# Tuning a nanobody against a Planctomycetales STAS domain protein

Target, a STAS domain-containing protein from Planctomycetales: MSSADEQLKIYAVGKRTVLGFGGQEILGQTSVAEYRDHLLSLIEEHAAETVAFDLSGIAVIPSGMLGLLASLREHDVAVELFNLSDDIREVLAITRLDELLKVCDGPALAESDGEPSSGTDS

Starting nanobody: QVQLVESGGGLVRPGGSLRLSCAASGSISDFSGLGWYRQAPGKQRELVARIAKAGRIKYADSVKGRFTISRDNAKNAVYLQMNSLKPEDTAVYYCNARDLRYGTTDYWGQGTQVTVSS

Backbone model:
């Protein structure tokens, strides 16, 4: 079985951590629990406040994975999704997960990423 | 929606302790994270401590081992126990509650002054 760290690629680290799958489909061999443990470890290591996922090349995302991504918010981490296929967009709309997971336009990596909203005034 | 009011600030000598409290006007159990920030004159607001809904806690390196964040969902309160206080801890301390359920919404208190001085 492939491990989560072999399938989950790190594109950027820090307060905004950017991850992806290198354009490869998410295989069912790696358990959601392995992905969760790896993601939480990355979040802790890099003090992430936002995790952005580049879904380029992904046609289907397992429902357990969507639940995992949504659950990161309980760890005080915002979740952003980039480069969604039309099928994934439809699944998010039907399940209303597009209300919980921010679907973003543009590239997952941006030059203006700096100190985003941590400590933003009300 | 939610209002946050800090209390417990004051003047204390170096090495002393203070306990800050943050009272919320409504339930805090569903917020994604709760925390304390501080701002000294002429400096940017900085993280002191945060506690996530799921229990994950993080501290600024400068306060680790000296400060402890906690929450009491039944009392809708967040606390910051500050021990071994130093003059560089002098700042206005702000309570924050973050709701990530529909985008990012931050609620801030008005702040409480902490002064560490001889």
């Amino acid at each position: 079985m492939s491990s989560a760290d072999e399938q989950l690629k790190i594109y950027a680290v820090g307060k905004r951590t950017v991850l992806g799958f290198g354009g490869q489909e998410i295989l069912g061999q790696t358990s959601v629990a392995e992905y969760r443990d790896h993601l939480l470890s990355l979040i802790e290591e890099h003090a992430a406040e936002t995790v952005a996922f580049d879904l380029s090349g992904i046609a289907v995302i397992p429902s357990g994975m969507l639940g995992l991504l949504a659950s990161l918010r309980e760890h005080d981490v915002a979740v952003e999704l980039f480069n969604l296929s039309d099928d994934i967009r439809e699944v998010l709309a039907i399940t209303r997960l597009d209300e919980l997971l921010k679907v973003c336009d543009g590239p997952a990596l941006a030059e203006s990423d700096g100190e985003p909203s941590s400590g933003t005034d009300s | 929606q939610v209002q946050l009011v800090e209390s417990g600030g004051g003047l204390v000598r170096p090495g002393g302790s203070l306990r800050l409290s943050c009272a919320a006007s409504g339930s805090i159990s569903d917020f994604s994270g709760l925390g304390w920030y501080r701002q000294a004159p002429g400096k940017q607001r900085e993280l002191v401590a945060r506690i996530a809904k799921a229990g994950r806690i993080k501290y600024a390196d400068s306060v680790k081992g000296r400060f402890t964040i906690s929450r009491d969902n039944a009392k809708n309160a967040v606390y910051l126990q500050m021990n071994s206080l130093k003059p560089e801890d002098t700042a206005v301390y702000y309570c924050n509650a973050r709701d990530l359920r529909y985008g990012t919404t931050d609620y801030w208190g008005q702040g409480t002054q902490v002064t560490v001085s001889s």

The site centred on target residues Arg73 to Ala78, which run from a helix through a loop into a strand. Target Ile43 to Glu49 formed one flank, and target Glu99 and Leu100 the other. Numbering is sequential along each chain, not an antibody scheme.

All structures and outcomes were computed, and none was checked by experiment. Each step made two nanobody mutations in the baseline, the best design so far, and they were carried forward only where stated.

## The loops around target Asp76

Step 1 made S32T and K58N. Ser32 in CDR1 had brushed target Arg73, Glu74 and Asp76, while Lys58 in CDR2 grazed target Ala47 to Glu49. The variant was predicted to bind more weakly. It had no reliable pose, and those faint contacts did not explain the loss.

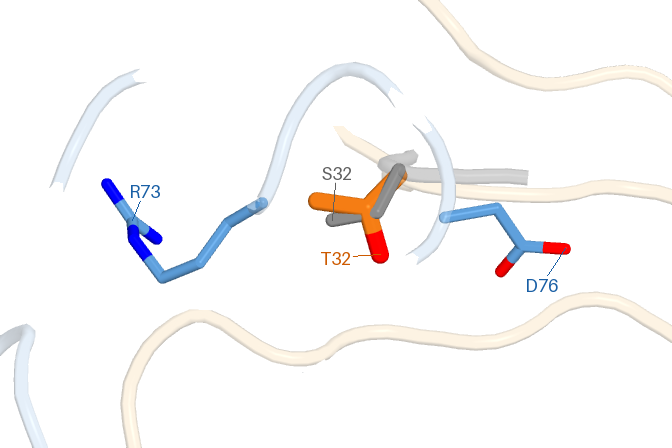
S32T near target Arg73 and Asp76, with the old side chain gray, the new one orange and target residues blue. Each close-up shows one of several predicted models, with close polar atoms joined by dashes; the text follows the consensus of the predictions, so the two can differ.

Step 2 paired G33N with G103T, replacing glycines that lay loosely against target Asp76 and Glu99, respectively. Predicted binding hardly changed. In a shifted pose, Asn33 hydrogen-bonded to target Asp76 and the Arg73 backbone, and Thr103 met target Glu99. Binder Leu100 lost target Val77 and Ala78, perhaps cancelling the gains.

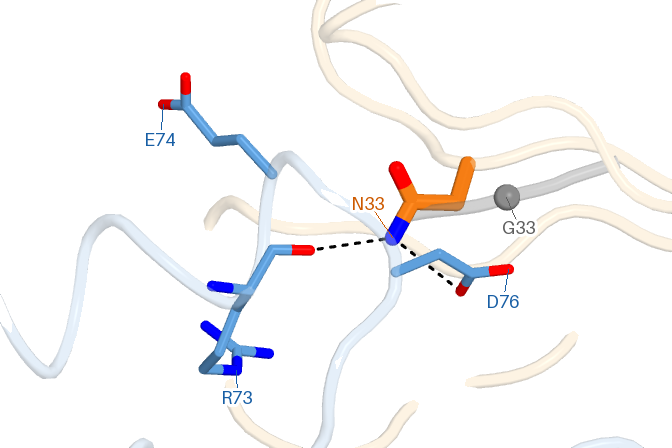
G33N with target Arg73, Glu74 and Asp76.

Step 3 tried K53P and R98S. Lys53 had rested on target Glu74 and shared a backbone hydrogen bond with it, while Arg98 skimmed target Asp76. By the model, binding became far less likely, and no pose was dependable. Proline lacks a backbone NH and restricts loop shape, which may have disrupted that pairing.

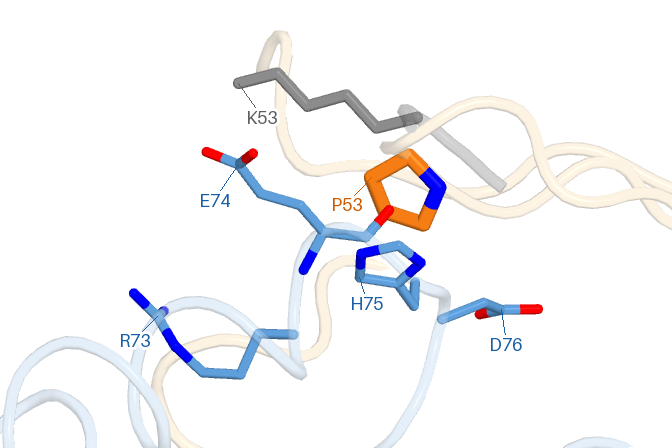
K53P overlaid on the earlier pose, with target Arg73 to Asp76.

Step 4 introduced R101P and D106V in CDR3. Arg101 had lightly touched target Arg73, Glu99 and Leu100, and Asp106 had no lasting contact. Predicted binding fell sharply. The placement was uncertain, possibly because CDR3 changed shape.

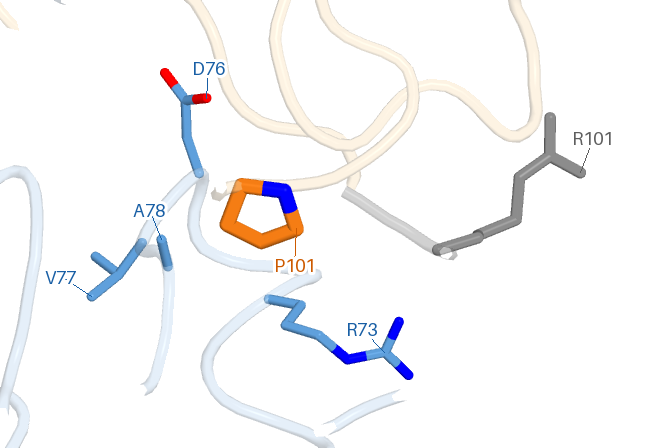
R101P overlaid on the earlier pose, with target Arg73 and Asp76 to Ala78.

In step 5, G33A added a methyl near target Asp76, and K53R replaced the lysine on target Glu74. The model made this pair much less likely to bind. With no trustworthy pose, nothing explained why such modest changes cost so much.

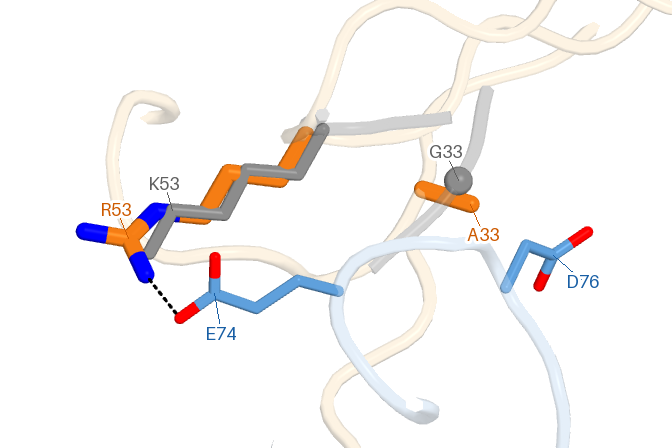
K53R and G33A with target Glu74 and Asp76.

Step 6 combined G33T, again beside target Asp76, with Y102N, which removed a ring lying against target Glu99. Much weaker binding was predicted. No clear pose emerged, so neither mutation could be singled out.

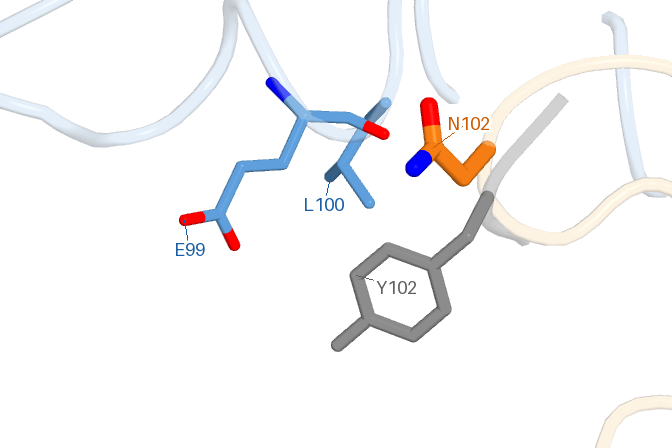
Y102N overlaid on the earlier pose, with target Glu99 and Leu100.

Step 7 made A52H and L100R. Ala52 had sat against target His75 and Asp76, and binder Leu100 against target Arg73, Asp76, Val77 and Ala78. Binding was far less likely, by the model, and the pose was unresolved. Histidine may have crowded a tight spot, while arginine would have brought charge into a partly nonpolar patch beside target Arg73.

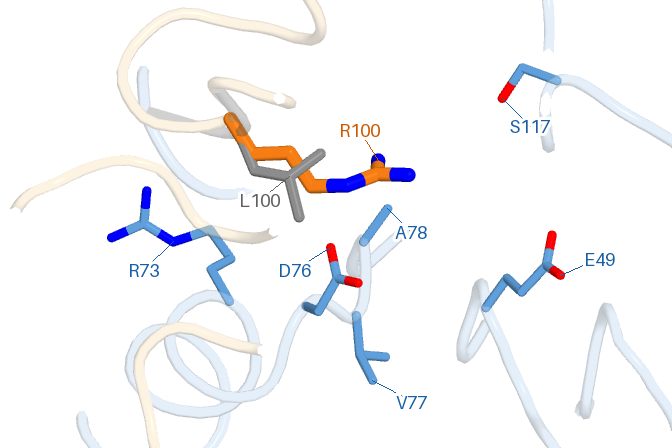
L100R overlaid on the earlier pose, with target Glu49, Arg73 and Asp76 to Ala78.

## The flanks at target Ala47 and Glu99

Step 8 brought K58L and Y102G. Lys58 had only grazed target Ala47 to Glu49, and Tyr102 had leaned on target Glu99. The variant was predicted to bind more tightly and became the baseline. Leu58 settled against target Ala47, and Gly102 formed a backbone-to-backbone hydrogen bond with target Glu99. Binder Arg56 also reached target Ile43 and the Ala48 backbone. Leucine plausibly suited the small nonpolar alanine, while glycine let the main chains approach, though their shares could not be separated.

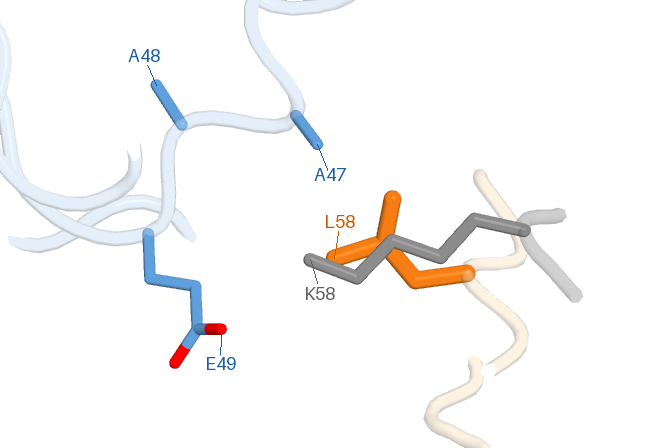
K58L with target Ala47, Ala48 and Glu49.

Step 9 tested A54V and R56S. Ala54 had contacted target Glu74 and His75. Arg56 had made a salt bridge to target Glu44 and hydrogen bonds to the target backbone at Ile43, Ala48 and His75. Predicted binding dropped steeply. The pose moved, with Val54 keeping alanine's contacts but Ser56 merely brushing target His75. The likeliest cause was losing arginine's long reach and many hydrogen-bond donors.

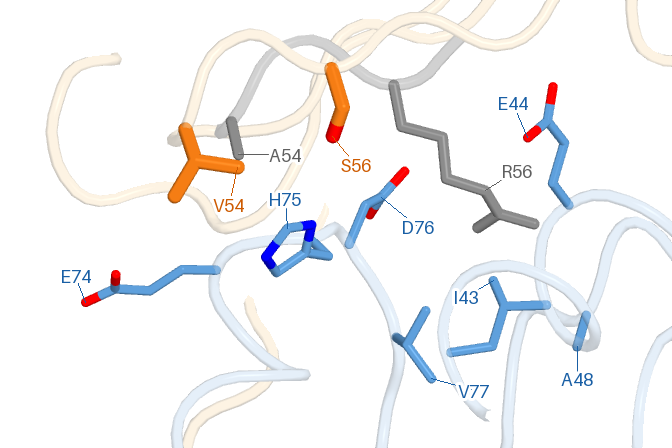
R56S and A54V with target Ile43, Glu44, Ala48, Glu74 and His75.

Step 10 made R98N and G102H. Arg98 had hovered by target Glu49 and Asp76, and Gly102 had paired with the target Glu99 backbone. The model rated binding much less likely and found no firm pose. A side chain at 102 may have obstructed the pairing, and the lost positive charge could also have mattered.

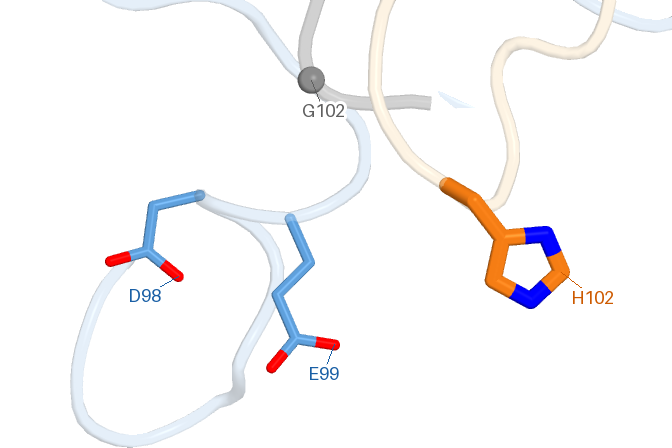
G102H overlaid on the earlier pose, with target Asp98 and Glu99.

Step 11 used L58Y and G102Y, changing the residues on target Ala47 and Glu99. This variant was expected to bind far more weakly. Tyr58 still met target Ala47, but Tyr102 held no stable contact, and Arg56 lost its bond to target Ala48. Both flanks apparently loosened.

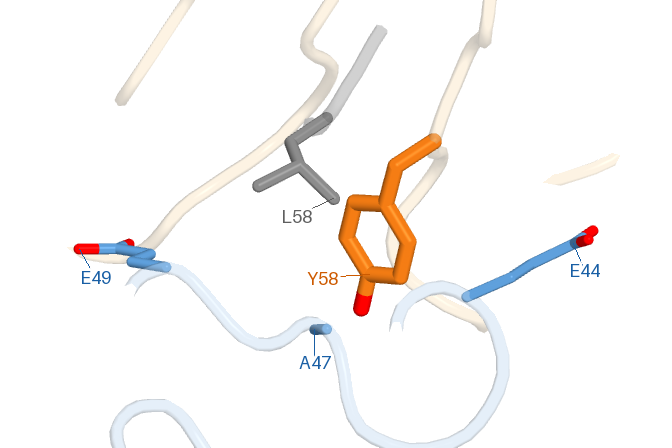
L58Y with target Glu44, Ala47 and Glu49.

Step 12 joined G33K, near target Asp76, to R101Y, at an arginine that skimmed target Glu99 and Leu100. Binding became much less likely in the model, with no settled pose. A positive charge near aspartate did not ensure a gain, perhaps because lysine lacked room.

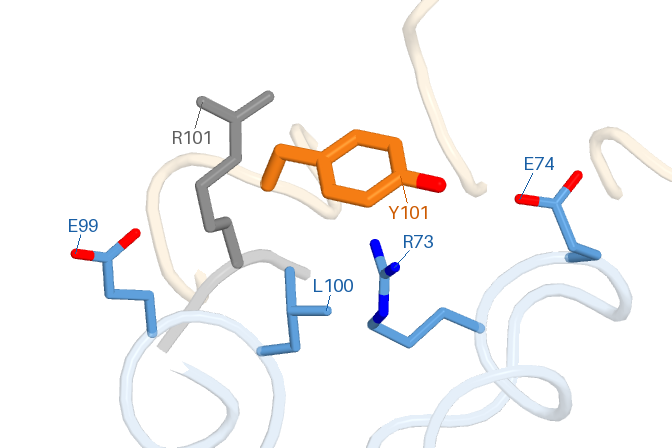
R101Y overlaid on the earlier pose, with target Arg73, Glu74, Glu99 and Leu100.

Step 13 applied R56M and T104Y. Arg56 had tied target Glu44 to the nearby backbone, while Thr104 only just reached target Ala78. The prediction was for far weaker binding, without a reliable pose. Methionine offers length but neither charge nor side-chain donors, so this echoed step 9.

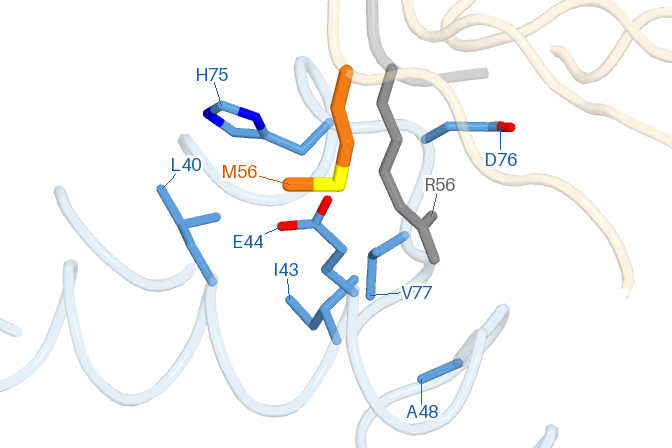
R56M with target Ile43, Glu44, Ala48 and His75.

## CDR1 and CDR3 around target Arg73

Step 14 combined S32T and G33R, at two residues loosely facing target Asp76, with Ser32 also near target Arg73. The model judged binding far less likely and could not place the nanobody with confidence. Added bulk or repulsion from target Arg73 may have contributed.

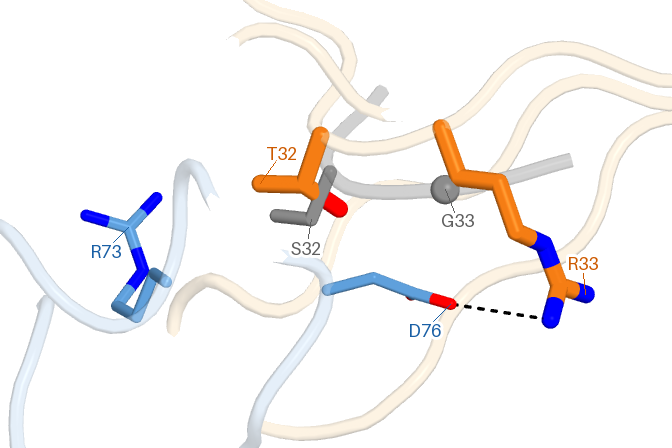
S32T and G33R with target Arg73 and Asp76.

Step 15 made R50Y and R98D. Arg50 had formed a salt bridge with target Asp76, and Arg98 lay near target Glu49 and Asp76. Predicted binding weakened greatly, leaving no credible pose. Removing two positive charges and adding a negative one probably clashed with this acidic patch.

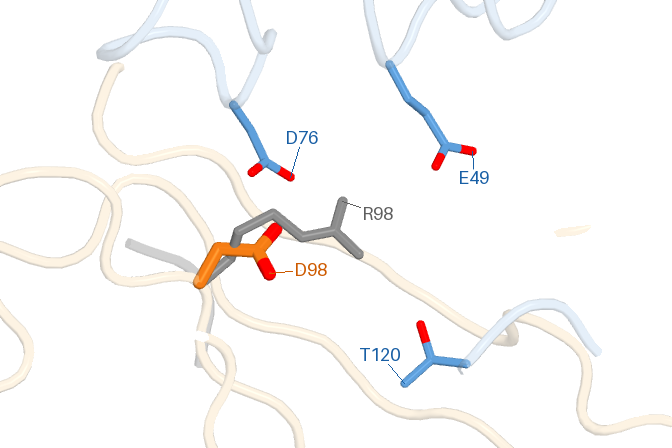
R98D overlaid on the earlier pose, with target Glu49 and Asp76.

Step 16 paired S32D with K53R. Ser32 had brushed target Arg73, Glu74 and Asp76, and Lys53 had held target Glu74. Tighter binding was predicted, and both mutations entered the baseline. In a shifted pose, Asp32 formed a salt bridge with target Arg73, Arg53 kept the Glu74 contacts, and Gly102 gained a backbone bond to target Leu100. Binder Arg53 and Arg101 both sat close to target Arg73, so Asp32 may have eased their repulsion. K53R had fared differently in step 5, suggesting that its context mattered.

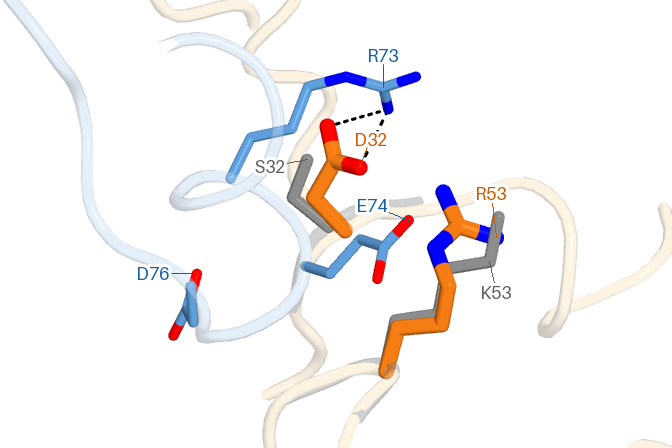
S32D and K53R with target Arg73, Glu74 and Asp76.

Step 17 swapped in two isomers, L58I and L100I. Leu58 had touched target Ala47 and Glu49, and binder Leu100 had covered target Arg73 and Asp76 to Ala78. The variant was much less likely to bind, by the model. Ile100 kept its partners, but Ile58 lost target Glu49, Ala54 lost target His75, and Gly102 lost its bond to target Leu100. Branching nearer the backbone may have disturbed the fit, which a new salt bridge from Arg98 to target Glu49 did not offset.

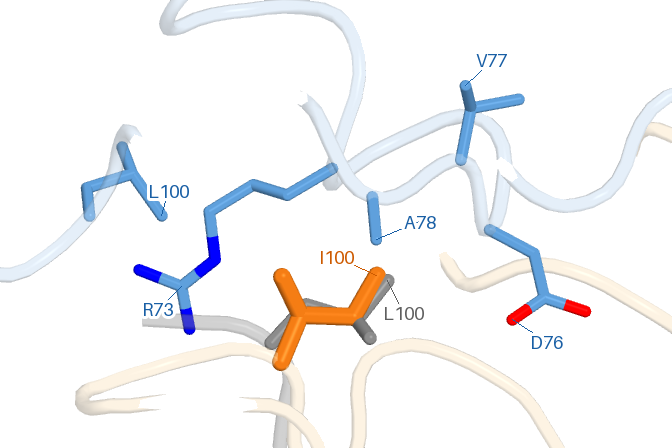
L100I with target Arg73, Asp76 to Ala78 and Leu100.

Step 18 tried F31L and G102S. Phe31 had no consistent target contact, whereas Gly102 bonded to the target backbone at Glu99 and Leu100. Predicted binding weakened. The pose shifted and neither new residue held the target, although Arg98 gained a salt bridge to target Asp76. Even serine seemed to spoil the backbone pairing, but an indirect effect of Leu31 remained possible.

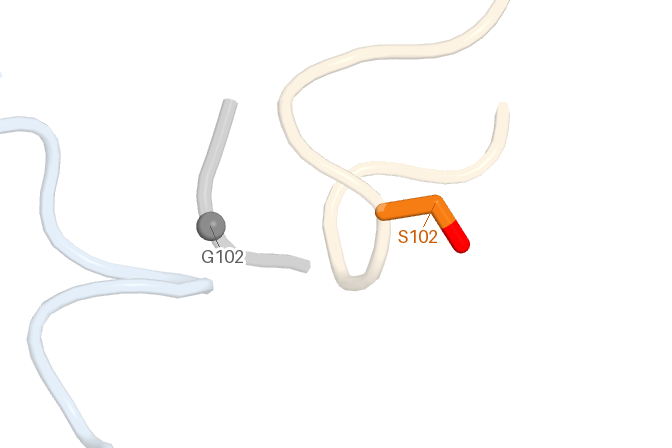
G102S, with the earlier binder overlaid on the new pose and no target residue close enough to draw.

Step 19 made the reversions D32S and G102Y, at the salt bridge to target Arg73 and the backbone pairing with target Glu99 and Leu100. Binding was less likely, by the model. Ser32 made only faint contacts, and Tyr102 rested on target Glu99 without those hydrogen bonds. Arg53 gained a salt bridge to target Glu74, apparently too little to compensate.

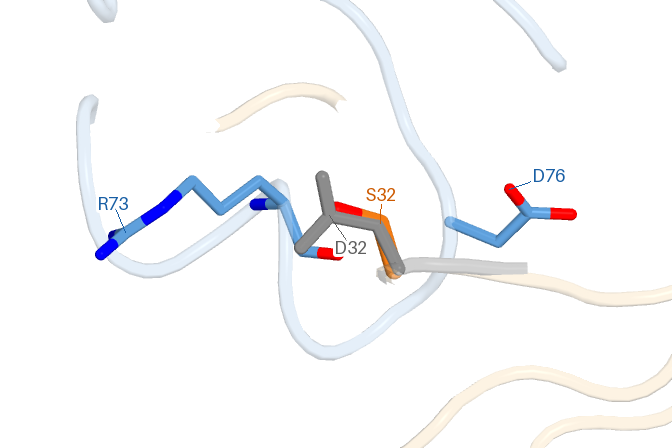
D32S with target Arg73 and Asp76.

## What this target wants

The best design came from step 16 and carried S32D, K53R, K58L and Y102G. It had a confidently modelled interface and was predicted to bind far more tightly than the start.

Final nanobody: QVQLVESGGGLVRPGGSLRLSCAASGSISDFDGLGWYRQAPGKQRELVARIARAGRILYADSVKGRFTISRDNAKNAVYLQMNSLKPEDTAVYYCNARDLRGGTTDYWGQGTQVTVSS

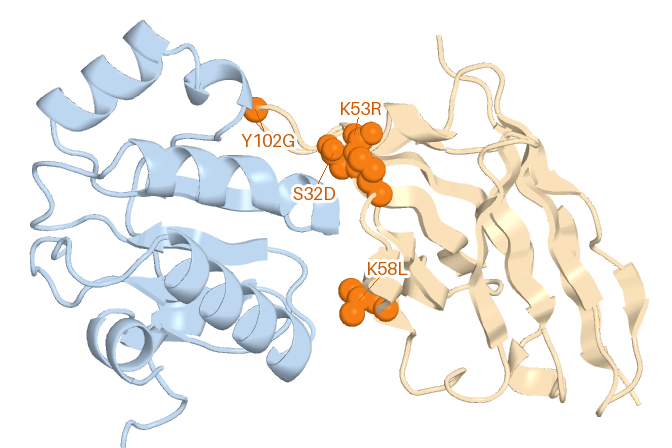
The final complex, with the target pale blue, the binder pale orange and the mutated side chains as orange spheres.

The predictions favored matched charges: binder Arg50 against target Asp76, Arg56 against target Glu44 and the nearby backbone, and Asp32 against target Arg73. They favored small Ala52 and Ala54 by target His75, with binder residues 53 and 54 bonding to the target Glu74 backbone. Leucine suited both position 58, on target Ala47, and position 100, over target Val77 and Ala78. Glycine at 102 was the only residue tried there that showed backbone pairing with target Glu99 and Leu100.

The predictions disfavored variants that removed binder Arg50, Arg56, Arg98 or Arg101, put proline in the contact loops, or replaced the two leucines, even with isoleucine. At position 33, only the asparagine variant matched glycine. Because mutations always came in pairs, each single-position preference remained an inference.